This notebook followed a nanobody of 124 residues, built to bind the SRCR domain-containing protein from Nitunavirus; the stretch used may be one domain of it. Every structure and every outcome below was computed, not measured, so each effect on binding is a prediction. Residues were numbered sequentially along each chain.

Target sequence: MDKLKEIEIIKVAMFNYLTNQEETLRLLQESGKDASGLIEWRRDTADVYSKVCEKYWNLKWQRDEESEEDTV

Starting nanobody: QVQLQESGGGLVQAGGSLKLSCTASGLTGRILEMGWFRQIARKKREFVASINSIVGVINYLDSVKGRFIISRDDAKNTLYLQMNSLKPEDTAVYYCAAEVLRGNWLTGTSEFYWGQGTQVTVSS

Predicted structure:
């Protein structure tokens, strides 16, 4: 599988996961339930996501410069 | 149709400042990331800065770190680039870009959109 494609799949999946965590946090806070564990876990998830996004941008823009020959 | 409109370019003396704006309209999905790119004459378009929509993580081209500040106003769907301590080598056409999730998030795909560019000229 193309490395850029692999990173893109992970990146978009993690974006959706972080979005769902955000909604879950909102619901916990509205109901007065303890959200401290999810806050910490989401922070760790966000750190990983940031690294994935950085790798994606590096591959995408180096790939785009080289891929003018490959792009339709 | 997603459209990006840049503004705020112009002529400025070295050491000066400019603030670029980019407004997104016609969104078909959630924005994953927005960024600025620049076209320096006769060179390939280069990445300048980006900001992630959900976690707010910011990336900069090394040569602009400490001088440029990217920010976003979610209420206005507007991306900004504050450019300080400008140098003649920053002269370029600056393009706004946005990565927008396809209308169906289950597909796991996104599309990139580009503005038409705004000229920034830094004189010595």
């Amino acid at each position: 599988m193309d490395k850029l494609k692999e990173i893109e799949i992970i990146k978009v999946a993690m974006f959706n996961y972080l979005t769902n965590q955000e909604e879950t946090l909102r619901l916990l806070q509205e109901s007065g339930k303890d959200a401290s564990g999810l806050i910490e876990w989401r922070r760790d998830t966000a750190d990983v996501y940031s690294k994935v996004c950085e790798k994606y941008w590096n591959l995408k823009w180096q790939r785009d410069e080289e891929s003018e020959e490959d792009t339709v | 149709q997603v459209q990006l409109q840049e503004s705020g370019g112009g002529l400025v003396q070295a050491g000066g400042s400019l603030k670029l704006s980019c407004t997104a309209s016609g969104l078909t999905g959630r924005i994953l990331e927005m960024g600025w790119f620049r076209q320096i004459a006769r060179k390939k378009r280069e990445f300048v800065a980006s900001i992630n929509s959900i976690v707010g993580v910011i990336n900069y081209l090394d040569s602009v770190k400490g001088r440029f500040i990217i920010s976003r106003d979610d209420a206005k769907n507007t991306l900004y680039l504050q450019m300080n301590s400008l140098k003649p080598e920053d002269t370029a056409v600056y393009y706004c870009a946005a990565e927008v999730l396809r209308g169906n998030w289950l597909t796991g795909t996104s599309e990139f959109y580009w503005g038409q560019g705004t000229q920034v000229t830094v004189s010595s």

The starting design sat against helices of the target. In CDR1, Arg30 lay on the target's Phe15, hydrogen-bonded to Thr19 and paired its charge with Glu22, while Leu32 also covered Phe15. In CDR2, Ile54 rested among Phe15, Leu18 and Tyr49, Val55 touched Ala46 and Tyr49, Asn52 hydrogen-bonded to Tyr49, and Val57 met the target's Ser50. In CDR3, Glu99 formed a salt bridge with Lys11, and Phe112 lay against Lys60 and Trp61. Framework residues Phe37 and Trp114 also met Trp61, and Phe47 met Trp57. This was the first template.

The first design combined Leu32→Tyr in CDR1 with Asn59→Tyr in CDR2. It was predicted to be tolerated, with no clear change in affinity, and the template stayed as it was. Tyr32 kept the contact with the target's Phe15. Asn59 had held nothing steadily, whereas Tyr59 met Ser50 and Glu54 and hydrogen-bonded to Glu54. The pose shifted, however, and Arg30 lost its contact with Phe15 and its hydrogen bond to Thr19. The gains and losses may simply have offset each other.

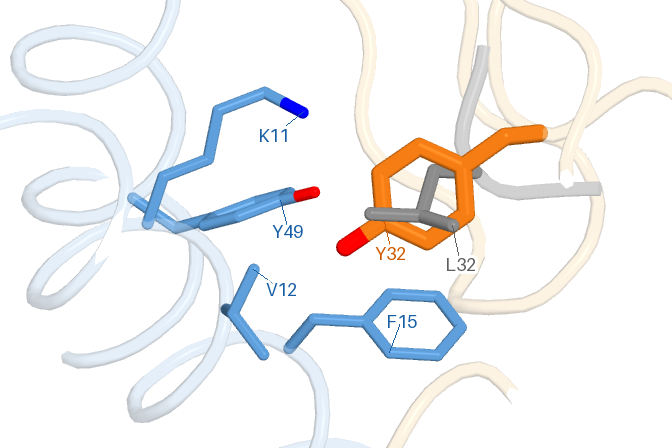
Leu32→Tyr in CDR1, with the old side chain gray, the new one orange and the target's Lys11, Val12, Phe15 and Tyr49 blue. The close-ups each come from a single predicted structure, whose polar contacts are dashed; the text goes by what most predictions agree on, which may be fewer bonds.

The next design carried Ser50→Ile and Val57→Tyr in CDR2 and Trp105→Thr in CDR3. It was expected to be a weaker binder, and none of the three was kept. In the template, the binder's Ser50 only grazed the target's Trp57, Val57 sat on the target's Ser50, and Trp105 brushed Asn16. The model gave no dependable placement for the new side chains, so the contacts cannot say which edit mattered. Added bulk at positions 50 and 57 may have been hard to fit.

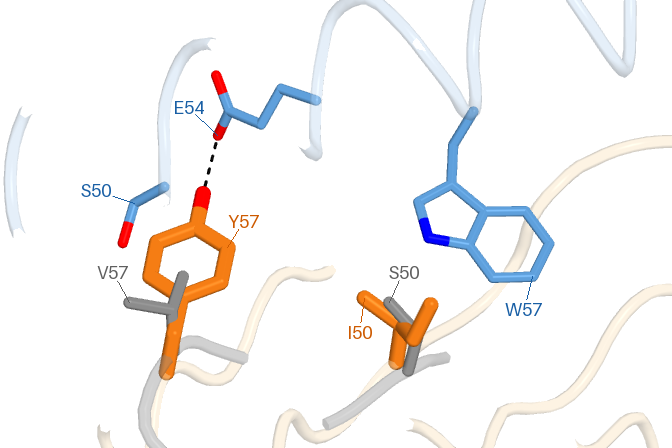
Val57→Tyr and Ser50→Ile in CDR2, drawn with the target's Ser50, Glu54 and Trp57.

Leu32→Tyr then returned alongside Ser50→Gly and Phe112→Pro, the last in CDR3. Together they were predicted to weaken binding, and the template was unchanged. Phe112 had laid its ring against the target's Lys60 and Trp61, Leu32 had covered Phe15, and Ser50 had lightly touched Trp57. No reliable pose emerged for the new design. Proline has no aromatic ring to offer Trp61, which may have contributed, though the three edits were not separated.

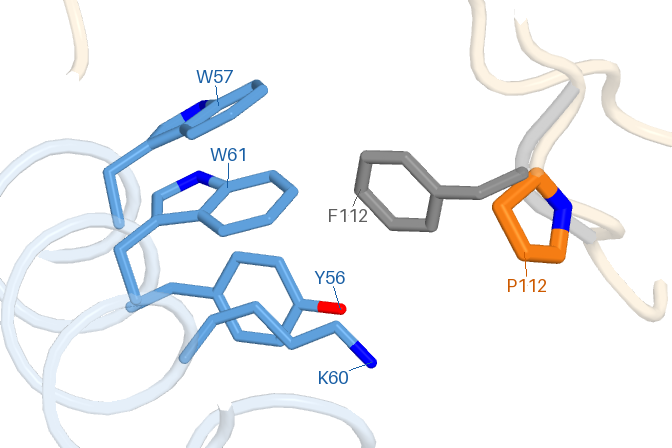
Phe112→Pro, laid onto the earlier design's pose, with the target's Tyr56, Trp57, Lys60 and Trp61.

Another design paired Leu32→Met in CDR1 with Ile54→Trp in CDR2. The pair was expected to reduce affinity, and the template kept Leu32 and Ile54. Both of those residues touched the target's Phe15, and Ile54 also reached Leu18 and Tyr49. The modelled placement of the replacements was too uncertain to read contacts from. Tryptophan is much larger than isoleucine and may have been too big for this spot.

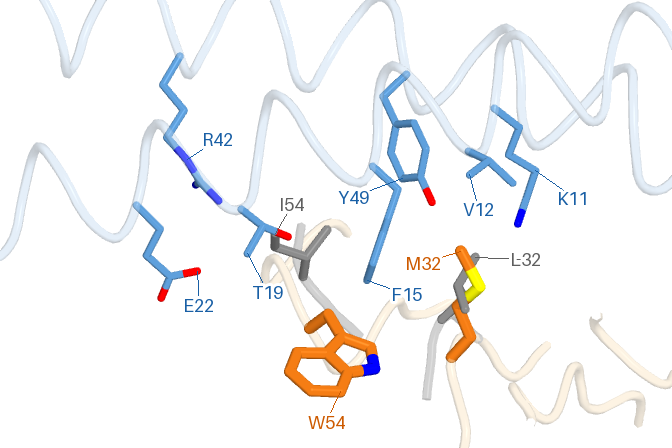
Ile54→Trp and Leu32→Met, with the target's Lys11, Val12, Phe15, Thr19, Glu22, Arg42 and Tyr49.

Leu32→Met was tried again, now with Val57→Ser in CDR2 and Gly108→Pro in CDR3. This set was predicted to be advantageous, and all three edits entered the template. Met32 kept Phe15 and added the target's Val12, which Pro108 also covered where Gly108 had only skimmed it. Ser57 touched the target's Ser50 more lightly than Val57 had. Elsewhere Leu101 gained Phe15 and Glu99 a hydrogen bond to Trp57, while Asn52 lost Tyr49. Extra nonpolar contact around Val12 may have helped, but no single edit can be credited.

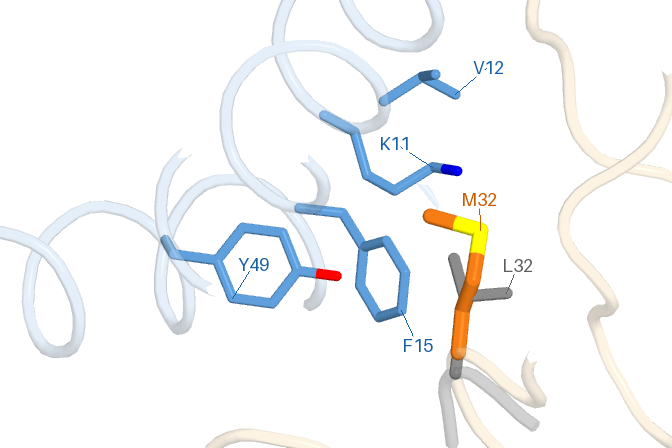
Leu32→Met in CDR1, with the target's Lys11, Val12, Phe15 and Tyr49.

On that new template, a design brought together Ser50→Asn and Val55→Ile in CDR2 and Ser110→Leu in CDR3. Affinity was expected to stay about level, and the edits were not carried forward. Asn50 met the target's Trp57 less firmly than Ser50 had. Ile55 kept Ala46 and Tyr49 and added Leu18 and Ser50. Ser110 had hydrogen-bonded to Lys11 and, through its backbone, to Glu8; Leu110 instead lay against Glu8 and Tyr56. Arg30 lost its salt bridge with Glu22 as Glu33 gained one with Lys11. New nonpolar contact may have been balanced by lost polar contact.

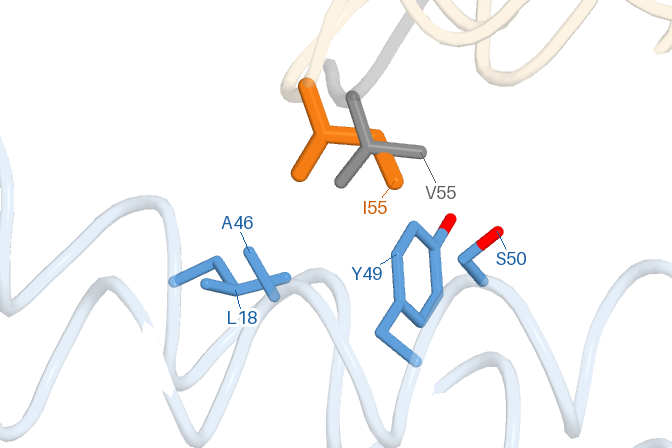
Val55→Ile in CDR2, with the target's Leu18, Ala46, Tyr49 and Ser50.

Ile54→Leu in CDR2 and Gly103→Tyr in CDR3 made up the following design. They were predicted to strengthen binding, and both joined the template. Leu54 kept the target's Phe15, Leu18 and Tyr49 but gave up Thr19. Tyr103 only brushed Asn16, where Gly103 had held nothing steadily. Glu99 gained contact with Tyr56 and Trp57, even as Arg30 lost both its hydrogen bond to Thr19 and its salt bridge with Glu22. Leucine's similar size and greasy character may explain why position 54 accepted it; the share owed to each edit remained unknown.

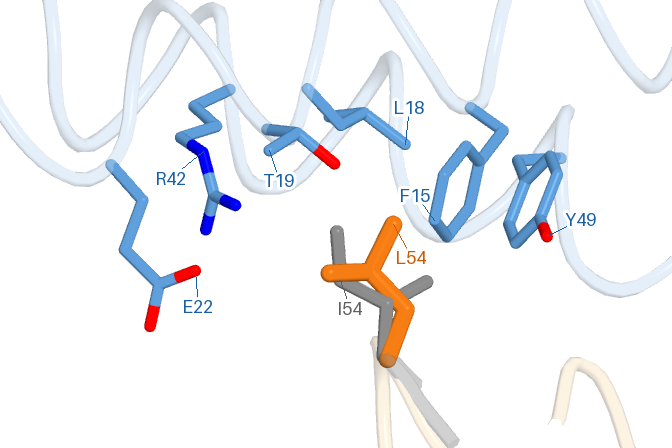
Ile54→Leu in CDR2, with the target's Phe15, Leu18, Thr19, Glu22, Arg42 and Tyr49.

Met34→Ile in CDR1 was then joined by Glu99→Ile in CDR3. The design was predicted to be severely damaging, and the template held. Residue 34 lightly touched the target's Trp57 before and after. Glu99 had bridged to Lys11, hydrogen-bonded to Trp57 and lain against Tyr56 and Trp57; Ile99 kept only the contacts with the two rings. Losing a negative charge opposite Lys11 is a likely reason for the drop, although Met34→Ile was not tested apart from it.

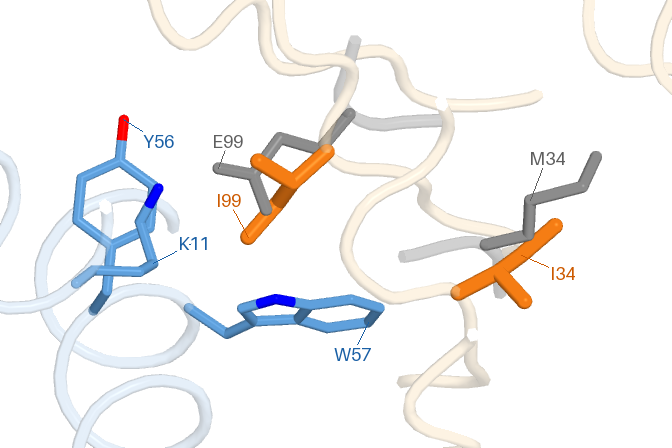
Glu99→Ile and Met34→Ile, with the target's Lys11, Tyr56 and Trp57.

Glu33→Gln in CDR1 came with Ser110→Val in CDR3. The resulting design was expected to be a stronger binder and became the template with both edits. Glu33 had lain against the target's Trp57; Gln33 kept that contact, touched Cys53 and hydrogen-bonded to its backbone. Val110 gave up the hydrogen bonds to Glu8 and Lys11 but sat against Glu8 and Tyr56. Leu101 also reached Val12, and Tyr103 now hydrogen-bonded to Asn16. A neutral yet polar side chain may suit position 33, though the two edits moved together.

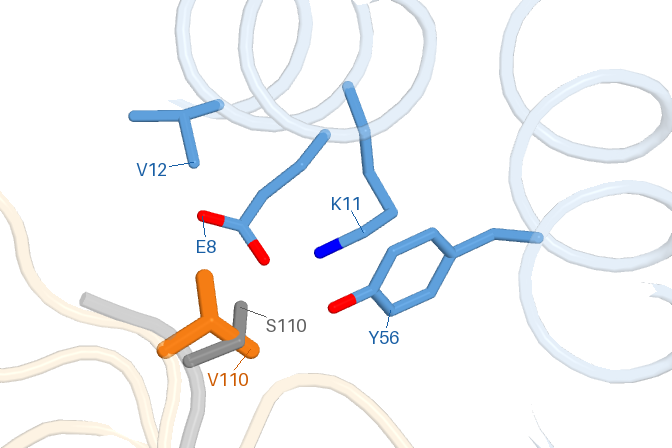
Ser110→Val in CDR3, with the target's Glu8, Lys11, Val12 and Tyr56.

Against this template, one design made three edits: Met34→Leu, Tyr103→Ile and Val110→Ala. A large loss of affinity was predicted, and all three were dropped. Leu34 grazed the target's Trp57 just as Met34 had. Ile103 lost the hydrogen bond to Asn16 and found no steady contact in its place. Ala110 left Tyr56 and only skimmed Glu8 and Lys11. Alanine's small side chain probably covered too little there, but the result belongs to the set.

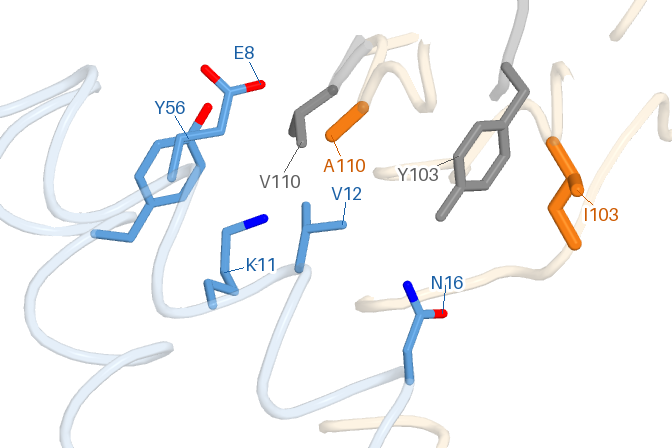
Val110→Ala and Tyr103→Ile, with the target's Glu8, Lys11, Val12, Asn16 and Tyr56.

The next set was Asn52→Ala in CDR2 with Glu99→Arg and Leu101→Ala in CDR3. It was predicted to weaken binding greatly, and the template went on without it. Asn52 had made only light contact with the target's Tyr49 and Cys53. Glu99 had held Lys11, Tyr56 and Trp57, and Leu101 had covered Val12 and Phe15. The new side chains could not be placed with confidence. Arginine would bring a positive charge toward the positive Lys11, a plausible source of trouble among three untested causes.

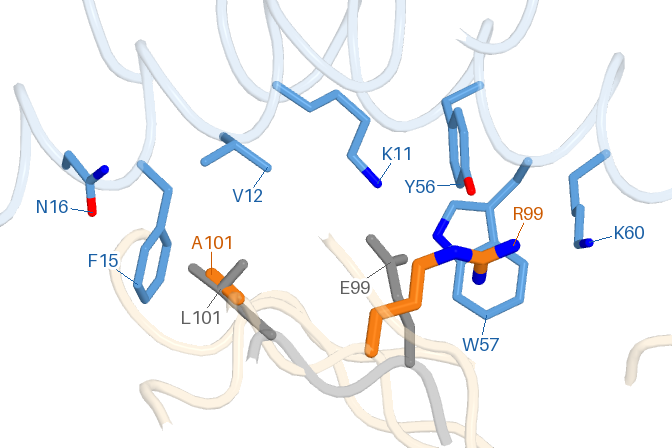
Glu99→Arg and Leu101→Ala, with the target's Lys11, Val12, Phe15, Asn16, Tyr56, Trp57 and Lys60.

Asn59→His and Phe112→Tyr were combined next. Affinity was expected to be reduced sharply, and the template kept Asn59 and Phe112. His59 still met the target's Glu54. By now Phe112 touched Tyr56, Trp57, Lys60 and Trp61; Tyr112 hydrogen-bonded to Tyr56 and stayed near Lys60, but both tryptophan contacts disappeared. Phe47 also lost Trp57. Tyrosine's added polar group may be less welcome beside the tryptophans, even though the ring was retained.

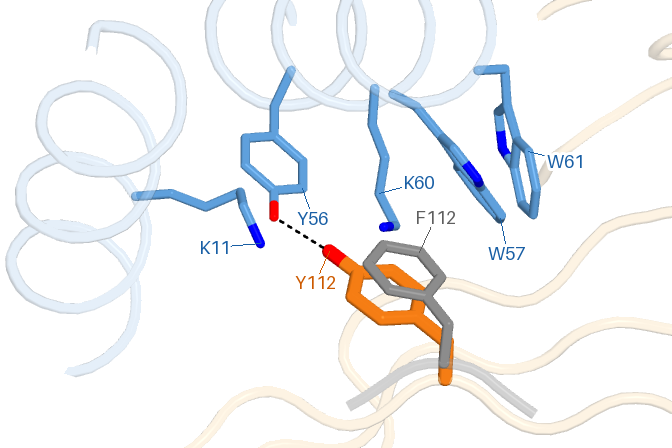
Phe112→Tyr in CDR3, with the target's Lys11, Tyr56, Trp57, Lys60 and Trp61.

Three exchanges followed in one design: Val55→Ile, Asn59→Leu and Leu101→Ile. The combination was predicted to be highly damaging and was not retained. Yet Ile55 still met the target's Ala46 and Tyr49, Leu59 still met Glu54, and Ile101 still covered Val12 and Phe15. Away from the edits, Gln33 lost its hydrogen bond to the Cys53 backbone and Leu54 lost Tyr49. These changes do not account for so large a drop.

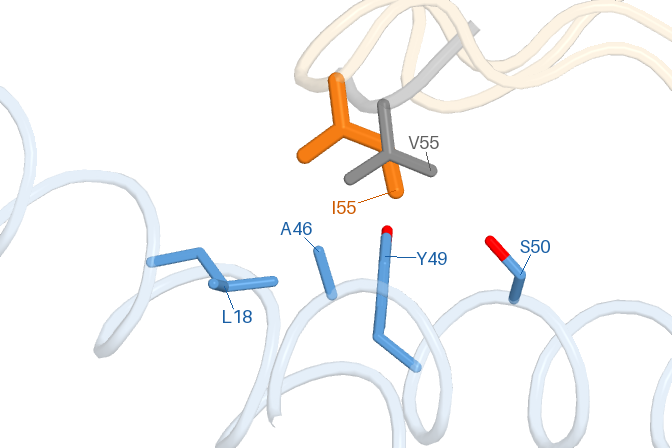
Val55→Ile in CDR2, with the target's Leu18, Ala46, Tyr49 and Ser50.

Ser50→Asp in CDR2 and Tyr103→Asp in CDR3 each introduced a negative charge. Binding was predicted to weaken, plainly but less drastically than in the previous design, and the template remained. Asp50 stayed against the target's Trp57, while Asp103 merely brushed Asn16 in place of Tyr103's hydrogen bond. Gln33 lost the Cys53 backbone, and Glu99 and Val110 both lost Tyr56. A charge beside the largely nonpolar Trp57 may have been unfavorable, but Asp103 could equally have contributed.

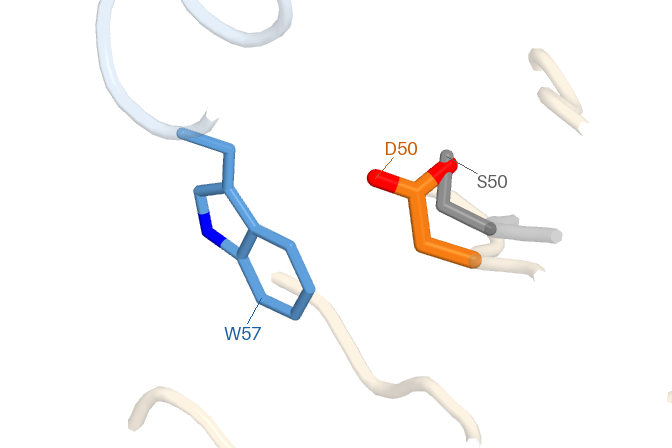
Ser50→Asp in CDR2, with the target's Trp57.

Two CDR3 edits, Tyr103→Phe and Phe112→Ile, formed the next design. It was expected to be a much weaker binder, so neither was adopted. Phe103, without tyrosine's hydroxyl, lost the hydrogen bond to the target's Asn16 and had no steady contact. Ile112 kept Lys60 but no longer touched Tyr56, Trp57 or Trp61. The missing aromatic ring at position 112 probably mattered, though the effects were not separated.

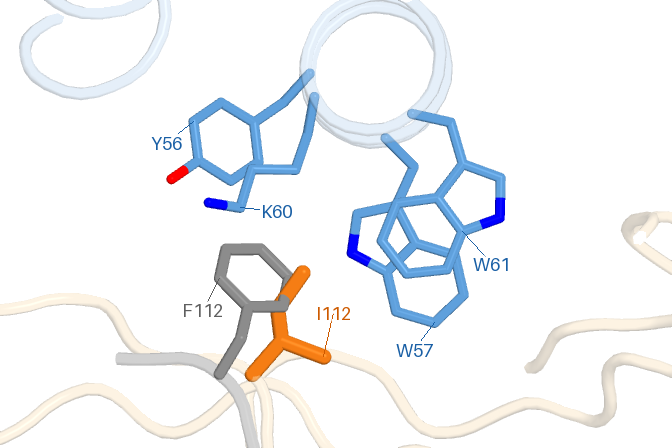
Phe112→Ile in CDR3, with the target's Tyr56, Trp57, Lys60 and Trp61.

Met32→Leu, Glu99→Ser and Tyr103→Asn were then introduced together. They were predicted to cut affinity heavily, and the template was left intact. Leu32 held the target's Lys11 and Phe15 just as Met32 had. Ser99 kept a hydrogen bond to Lys11 but lost the salt bridge and the contacts with Tyr56 and Trp57. Asn103 made no steady contact with Asn16. Leu54 and Val55 also lost Tyr49. Serine is uncharged and smaller than glutamate, which may explain part of the loss.

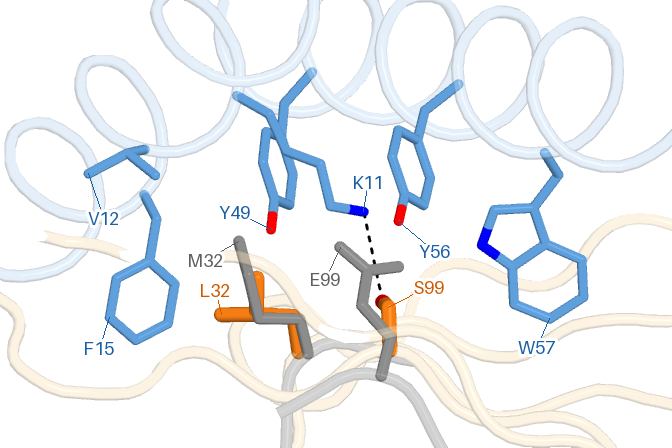
Glu99→Ser and Met32→Leu, with the target's Lys11, Val12, Phe15, Tyr49, Tyr56 and Trp57.

Another design placed Gln33→Met and Met34→Leu in CDR1 and Phe112→Lys in CDR3. The set was predicted to be damaging, though not among the most severe, and was set aside. Met33 kept the target's Trp57 but lost Cys53 and the hydrogen bond to its backbone. Leu34 still touched Trp57 only lightly. Lys112 made a salt bridge with Asp64 and kept Lys60 and Trp61, but lost Tyr56 and Trp57. The new charge pair may not have repaid the lost aromatic contact.

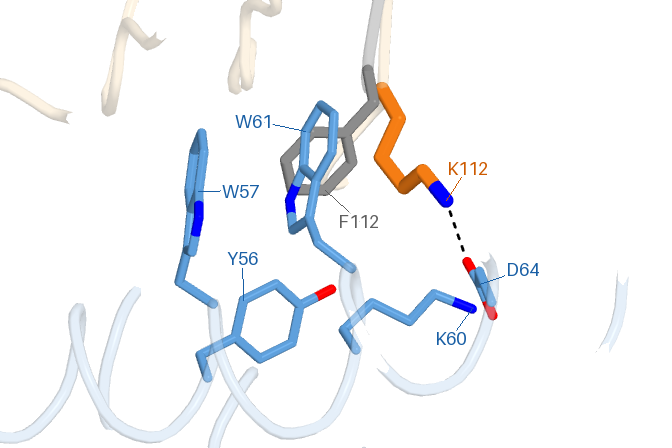
Phe112→Lys in CDR3, with the target's Tyr56, Trp57, Lys60, Trp61 and Asp64.

Tyr103→Pro and Phe112→Ala were tested as a pair. A large reduction in affinity was expected, and the template stood. Pro103 lost the hydrogen bond to the target's Asn16 without gaining a steady contact. Ala112 only brushed Lys60, leaving Tyr56, Trp57 and Trp61 uncovered by that side chain. Phe47 lost Trp57 as well, and Asn59 lost Glu54. Alanine was probably too small to replace phenylalanine here, with Pro103 a possible second cause.

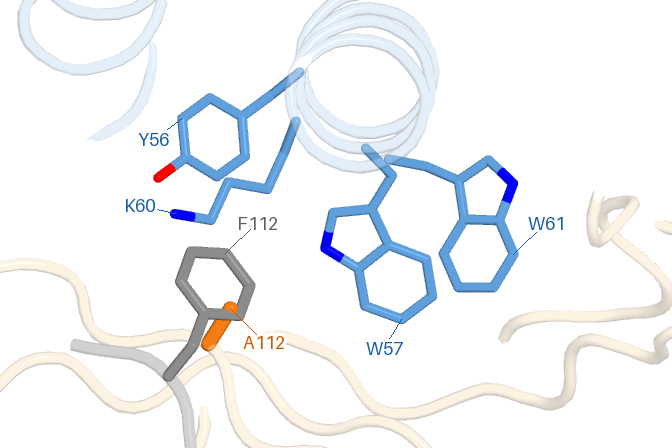
Phe112→Ala in CDR3, with the target's Tyr56, Trp57, Lys60 and Trp61.

The overall best was therefore the template established by Glu33→Gln and Ser110→Val. It also carried Leu32→Met, Val57→Ser, Gly108→Pro, Ile54→Leu and Gly103→Tyr, and was predicted to bind far more strongly than the starting design.

Final nanobody: QVQLQESGGGLVQAGGSLKLSCTASGLTGRIMQMGWFRQIARKKREFVASINSLVGSINYLDSVKGRFIISRDDAKNTLYLQMNSLKPEDTAVYYCAAEVLRYNWLTPTVEFYWGQGTQVTVSS

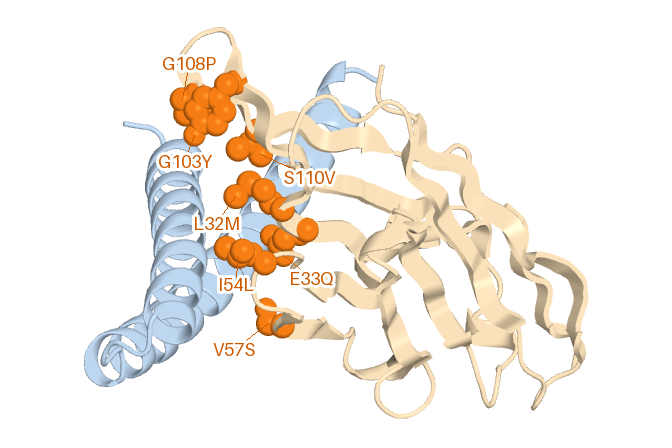
The whole final complex, with the target pale blue, the binder pale orange and the side chains that differ from the start shown as orange spheres.

For this target, the predictions favored a binder that joined a broad aromatic and greasy surface to a few well-placed polar contacts. Every design changed several residues at once, so these lessons describe patterns, not isolated effects.

Position 112 looked most demanding. Phenylalanine covered the target's Tyr56, Trp57, Lys60 and Trp61, and every design that replaced it, whether with proline, tyrosine, isoleucine, lysine or alanine, was predicted to be weaker. Position 99 favored glutamate, which paired with Lys11 and also met Tyr56 and Trp57; designs with isoleucine, arginine or serine there all fell far behind. Tyrosine suited position 103, where its hydrogen bond to Asn16 was lost or reduced to slight contact with each replacement.

Around Phe15, Leu18 and Tyr49, a medium-sized greasy residue at position 54 was favored over tryptophan. Methionine at 32 and leucine at 101 extended that surface over Phe15, but neither was proved uniquely suitable. Proline at 108 and valine at 110 belonged to improved designs, adding nonpolar contact near Val12 and Tyr56. Glutamine at 33 combined contact with Trp57 and a hydrogen bond to the Cys53 backbone.

The predictions advised against giving up the ring at 112 or the negative charge at 99, and against adding bulk or charge at the binder's Ser50. Even conservative swaps deserved caution: the design with isoleucine at 55 and 101 and leucine at 59 kept nearly all the direct contacts of those residues and was still expected to bind far less well.